# Changes to a minibinder against a histidine phosphatase family protein

A loop tryptophan, set among serines and lysines, was the most distinctive residue of this site on a histidine phosphatase family protein from Opitutae.

Target sequence: MSVNEKEDSVNPQPQSGKLLILVRHAKSSWKNLESSDFDRPLNKRGLRDAPEMGHRLASKYSVPDHFASSPAARAWATAKLIANAWDFPEDKLLPLPAAYEASASTLLGIVSEFPSAANSAALAAHNPSTTILVNFLTGSDIPNIPTCGVAVIRLPIANWHEIEEGGGEMVEYDFPKNLSGEGA

Starting 66-residue minibinder: MSISDRRLERLRERWYRRYEEGFQEFLAANPGVPGTERSRRAFIYESDFPYDFYDPDDDDRDAFYQ

Folding the sequences together gives this model.
Amino acid sequence: MSVNEKEDSVNPQPQSGKLLILVRHAKSSWKNLESSDFDRPLNKRGLRDAPEMGHRLASKYSVPDHFASSPAARAWATAKLIANAWDFPEDKLLPLPAAYEASASTLLGIVSEFPSAANSAALAAHNPSTTILVNFLTGSDIPNIPTCGVAVIRLPIANWHEIEEGGGEMVEYDFPKNLSGEGA
Amino acid sequence: MSISDRRLERLRERWYRRYEEGFQEFLAANPGVPGTERSRRAFIYESDFPYDFYDPDDDDRDAFYQ
């Protein structure tokens, strides 16, 4: 006797492929001008926006199979707050030092190496490279992704290493001040 | 350089061009802000251009004036 179980997900699994969720870290603080850039924390707005954007994501998409972040304090805090809203286990949140101050080419390389078993993945990173990568993957013309902005991209690929220019569909683009749930 | 690398570099150049246009609009709207490299870096990392240049509820406004 065999038991067939299939995990249902709000991620767009029926179209085959991978779902990529790219996040620019939330608003950071410049109050302590003597702290290192790496240690610069979220400001009051960032601490409000990151849980809110996490809840928006969780209302529409299943928890991702893989969630990585730049280890810079502002990106890591953003990722932790979003992970908490999504019920993603914090101890599985993967710090990726290579994502700190990474070029878009480096971010593309990071995504290409995501685990093949992950059907959905999230990455918290920095501008300009996050904006550049979103436009590269989708052919969009977003001038600048705001802090804590998110892009949900469907990629018609079986493995992450197949990721390439222009192959992605922008399922959603959202950000804290987006009152319609669509980009302004 | 690969085809993908050339496309990424072109997109990077476009992003910096748009950022520079946005920064000039920001300076015009905020005449007390100096056009220094520090204020350019604060604009790139703190502004939500094109949606707003800064949030008045932010406690980081001073970064633009240093």

All structures, and all verdicts on whether a change helped, hurt or maintained binding, were computed rather than measured.

That tryptophan, target W30, lay against the binder's second and third helices. The binder's first helix covered a hydrophobic patch around target I132 and F136, while its acidic loop faced target K27, R45 and K177. Each mutant was made from the running best, initially the starting design.

## 1. D55M

D55M left predicted affinity about the same and was not kept. The binder's loop aspartate had formed salt bridges with target R45 and K177, whereas methionine found no stable partner. Binder D58 also lost its links to target K27 and N43. These contacts appeared dispensable in the starting design.

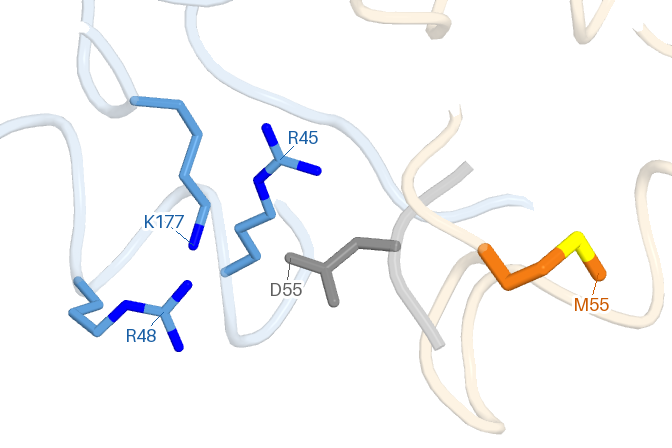
D55M near target R45, R48 and K177, with the old side chain gray, the new one orange and target residues blue. Only one of the repeated predictions is pictured each time, with dashes for its possible hydrogen bonds; the description keeps to bonds found in a majority of the models.

## 2. L11Q

With L11Q, the modelled interface deteriorated, so leucine stayed. From the first helix it had rested against target I132 and F136, but glutamine reached only I132. Binder R14 lost its salt bridge to target D141, and binder Y19 replaced W15 in hydrogen bonding to target N144. A polar amide was probably a poor match for this hydrophobic patch.

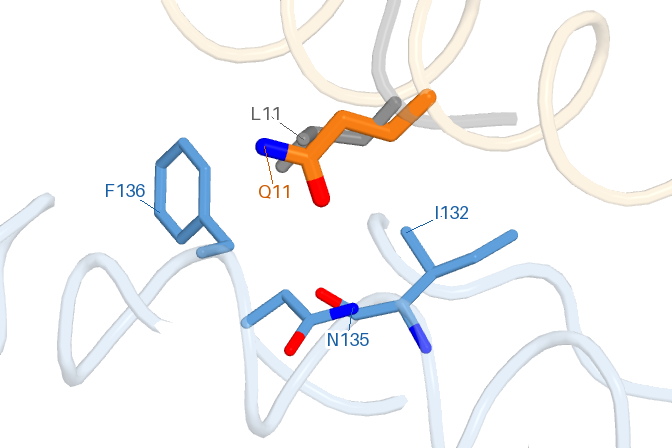
L11Q beside target I132, N135 and F136.

## 3. S4L

S4L came out level in the prediction and was set aside. Near the start of the first helix, leucine retained serine's contact with target F136 and added target L108. Elsewhere, the hydrogen bond from binder W15 to target N144 and the salt bridge from binder D52 to target K177 disappeared, possibly offsetting the extra packing.

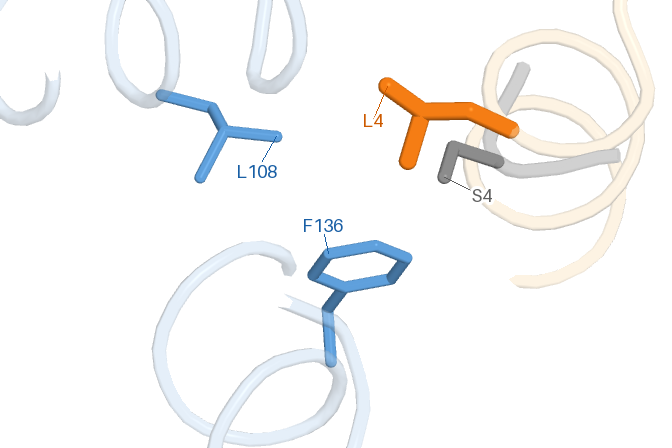
S4L with target L108 and F136.

## 4. S4N + F49M + Y51E + D59E

The combination S4N + F49M + Y51E + D59E was computed to be unfavorable and was dropped. Binder N4 still touched target F136, but in the binder's loop M49 lost the backbone hydrogen bond to target N144, and E51 gave up tyrosine's packing against target P146 and F175. In the third helix, E59 exchanged target K31 for N43 and K44. Losing the aromatic packing was a plausible cost, although no change was isolated.

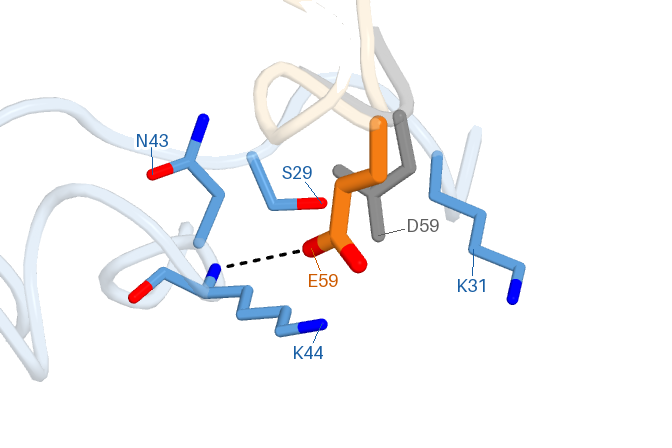
D59E among target S29, K31, N43 and K44.

## 5. R14N + R18K + F49Y + Q66E

Predicted affinity held roughly steady under R14N + R18K + F49Y + Q66E, and the running best stood. The first-helix arginines had formed salt bridges with target D141, while their replacements made no lasting contact. Binder Y49 preserved the backbone hydrogen bond to target N144, and the binder's last residue still only grazed target L33. Charge pairing with D141 therefore seemed inessential.

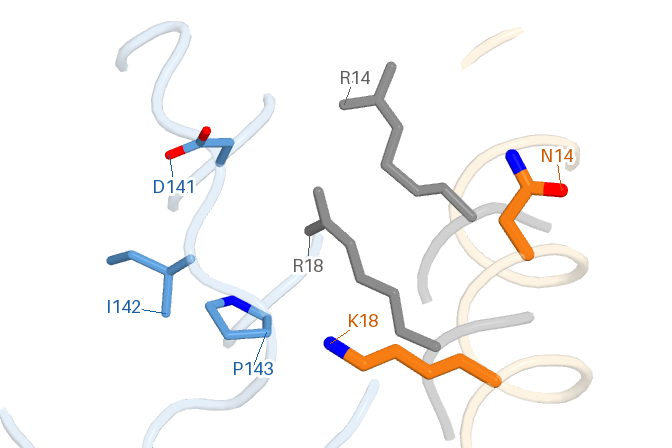
R18K and R14N near target D141, I142 and P143.

## 6. I44V + F49H + D52L + A63D

The mutant I44V + F49H + D52L + A63D was computed to be about neutral and was not adopted. Binder V44, like isoleucine, merely brushed target R24, and binder D63 stayed against target W30. In the binder's loop, H49 lost the backbone bond to target N144, and L52 lost the salt bridges to target R45 and K177. The contacts did not explain why these losses were tolerated.

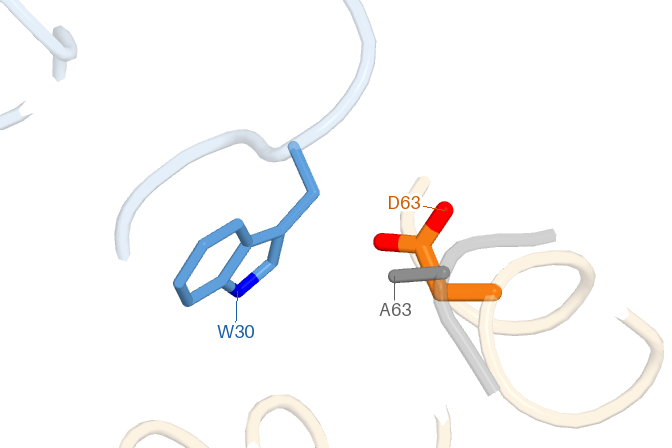
A63D next to target W30.

## 7. L8F

With L8F, the modelled interface improved, giving a new running best. Leucine in the first helix had touched target A104, S105 and F136. Phenylalanine kept these and also reached target L108, I132 and L133. The larger ring probably filled the hydrophobic space between the target's helices more completely, outweighing the loss of binder D52's salt bridge to target K177.

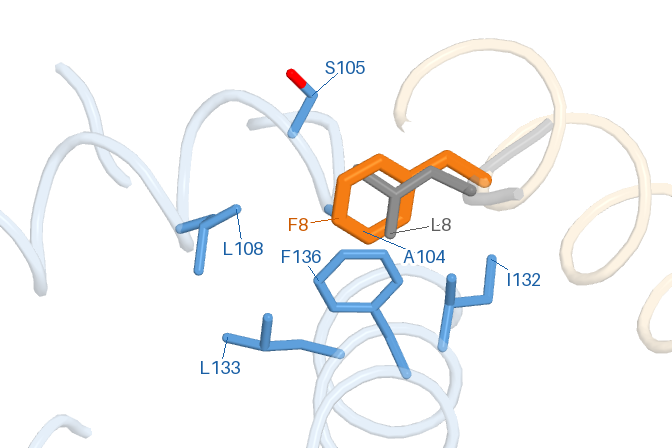
L8F among target A104, S105, L108, I132, L133 and F136.

## 8. F49V + Y51H + D58R + A63T

F49V + Y51H + D58R + A63T came out far behind in the prediction and was discarded. The mutant could not be placed reliably, so its contacts were unknown. Binder D58 had paired with target R45, which an arginine might repel, and binder F49, Y51 and A63 had packed against target N144, F175 and W30, respectively. Any of the changes could have contributed.

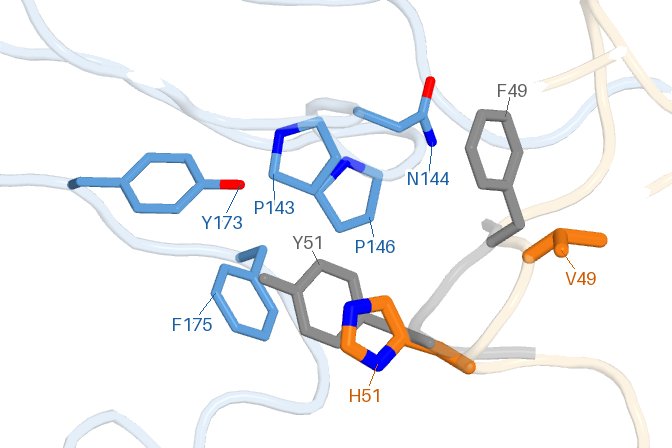
Y51H and F49V with target P143, N144, P146, Y173 and F175.

## 9. D48S + F53L

Predicted affinity decreased with D48S + F53L, and neither loop change was kept. Binder S48 retained aspartate's hydrogen bonds to target T147, but the salt bridge to target R45 became a hydrogen bond. Binder L53 lost phenylalanine's packing against target K177. The missing charge, the missing ring or both may have been responsible.

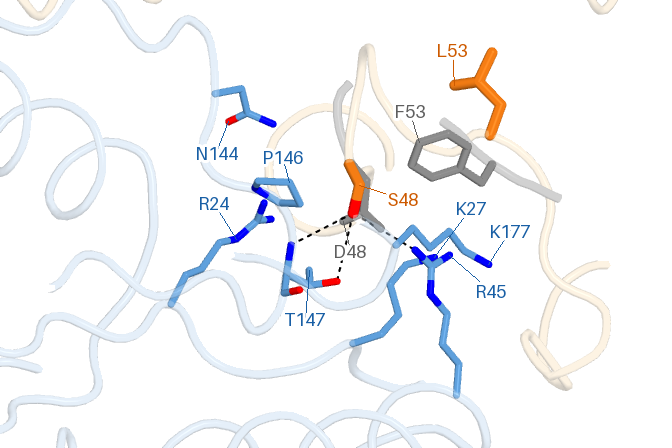
D48S and F53L with target R24, K27, R45, N144, P146, T147 and K177.

## 10. R14L + D48S

R14L + D48S was computed to be strongly unfavorable, leaving the running best in place. Binder L14 lost the salt bridge to target D141. Binder S48 again held target P146 and T147, but this time had no bond to R45. Since R14 had been replaced harmlessly in mutant 5, suspicion fell on D48S, although leucine could have carried its own cost.

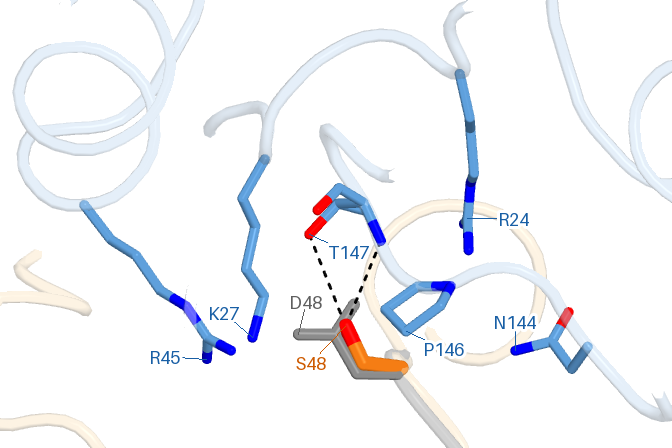
D48S near target R24, K27, R45, N144, P146 and T147.

## 11. Y19M + A42I

Y19M + A42I came out far ahead in the prediction and became the running best. In the first helix, methionine packed against target N144, where tyrosine had made no consistent contact. In the second, isoleucine took over alanine's contact with target W30, perhaps covering more of the indole ring. A backbone hydrogen bond from binder S47 to target R24 was lost. Closer packing was a reasonable explanation, but neither change was tested alone.

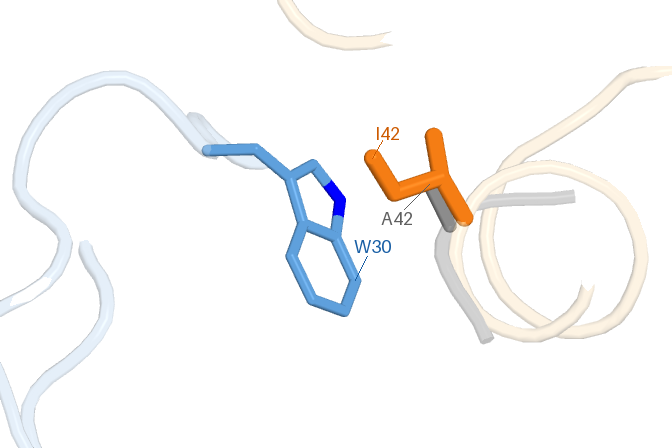
A42I beside target W30.

## 12. R18F + F49Y + D52G + D60N

Predicted affinity increased with R18F + F49Y + D52G + D60N, and all were carried forward. Binder F18 gave up the salt bridge to target D141 and lay against P143 and N144. Binder Y49 kept its backbone bond, and position 52 remained without a steady partner. In the third helix, N60 hydrogen bonded to the backbone of target S28 and W30 and packed against W30, while binder D59 took over the bond to target N43. Binder D48 also gained a salt bridge to target K27. The benefit could not be assigned to any single change.

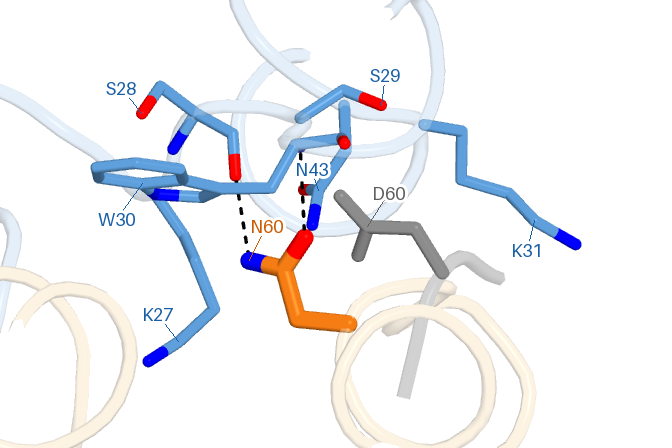
D60N with target K27, S28, S29, W30, K31 and N43.

## 13. D48L

The modelled interface deteriorated sharply with D48L, which was rejected. The loop aspartate had formed salt bridges with target K27 and R45 and hydrogen bonds with target T147, whereas the mutant had no dependable placement. Leucine, similar in size but nonpolar, could supply neither kind of bond. Together with the serine mutants, this suggested that negative charge mattered here.

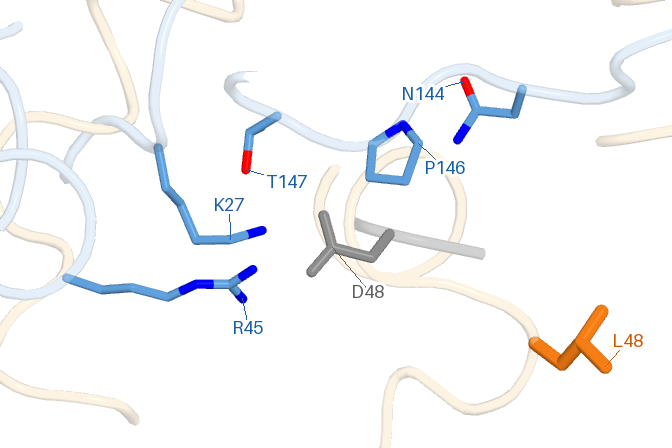
D48L laid onto the earlier design's pose, near target K27, R45, N144, P146 and T147.

## 14. S4E

S4E made no appreciable difference to predicted affinity, and serine was retained. Glutamate touched target F136 just as serine had. Given the similar result with leucine, this position near the helix end appeared tolerant of varied chemistry.

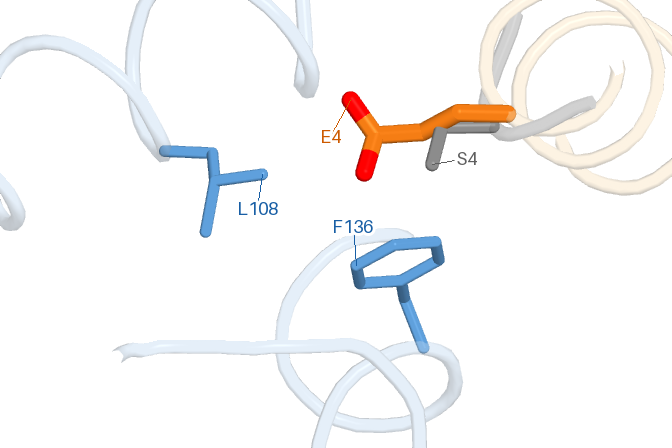
S4E near target L108 and F136.

## 15. L11P + P50R

L11P + P50R fell far behind in the prediction and was not kept. No trustworthy bound arrangement emerged. Binder L11 had covered target I132 and F136, and binder P50 had rested on target P143. Proline may have disrupted the first helix, while arginine may have reshaped the loop, but their effects were not separated.

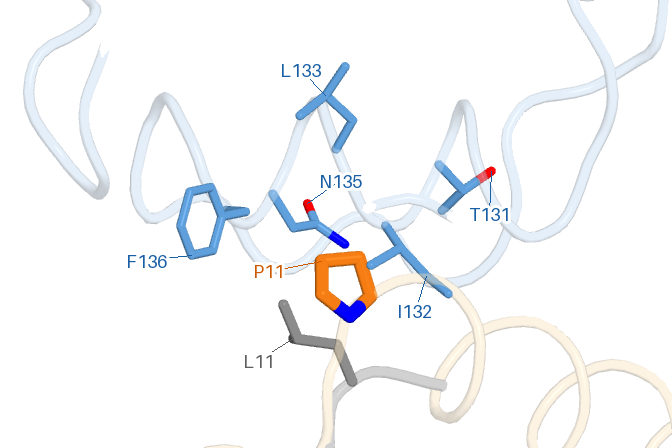
L11P laid onto the earlier design's pose, with target T131, I132, L133, N135 and F136.

## The final design and the target's preferences

Mutant 12 was the best overall, far ahead of the start in the prediction and with a confidently modelled interface. It carried L8F + R18F + Y19M + A42I + F49Y + D52G + D60N.

Final sequence: MSISDRRFERLRERWYRFMEEGFQEFLAANPGVPGTERSRRIFIYESDYPYGFYDPDDDNRDAFYQ

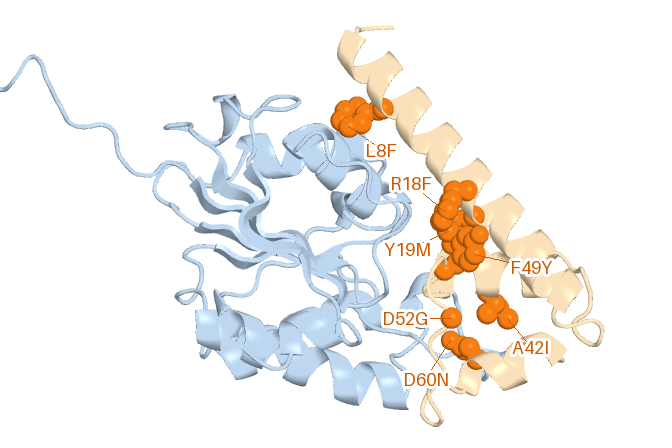
The whole final complex, with the target pale blue, the binder pale orange and side chains that differ from the start as orange spheres.

The predictions favored hydrophobic residues against the target's I132 and F136 patch, namely phenylalanine at binder position 8 and leucine at 11. They also favored aspartate at binder position 48, facing target K27, R45 and T147. Single changes supported each of these preferences.

Evidence from combined changes was less specific. It favored nonpolar side chains at binder positions 18 and 19 near target P143 and N144, binder I42 and N60 against target W30, and retention of the binder's aromatic Y51 and F53 and acidic D58. Binder positions 4, 52 and 55 tolerated the replacements tried.

The predictions argued against a polar residue at binder position 11 or an uncharged one at 48. Less certainly, they disfavored proline within the first helix and arginine in the acidic loop that faced the target's basic residues.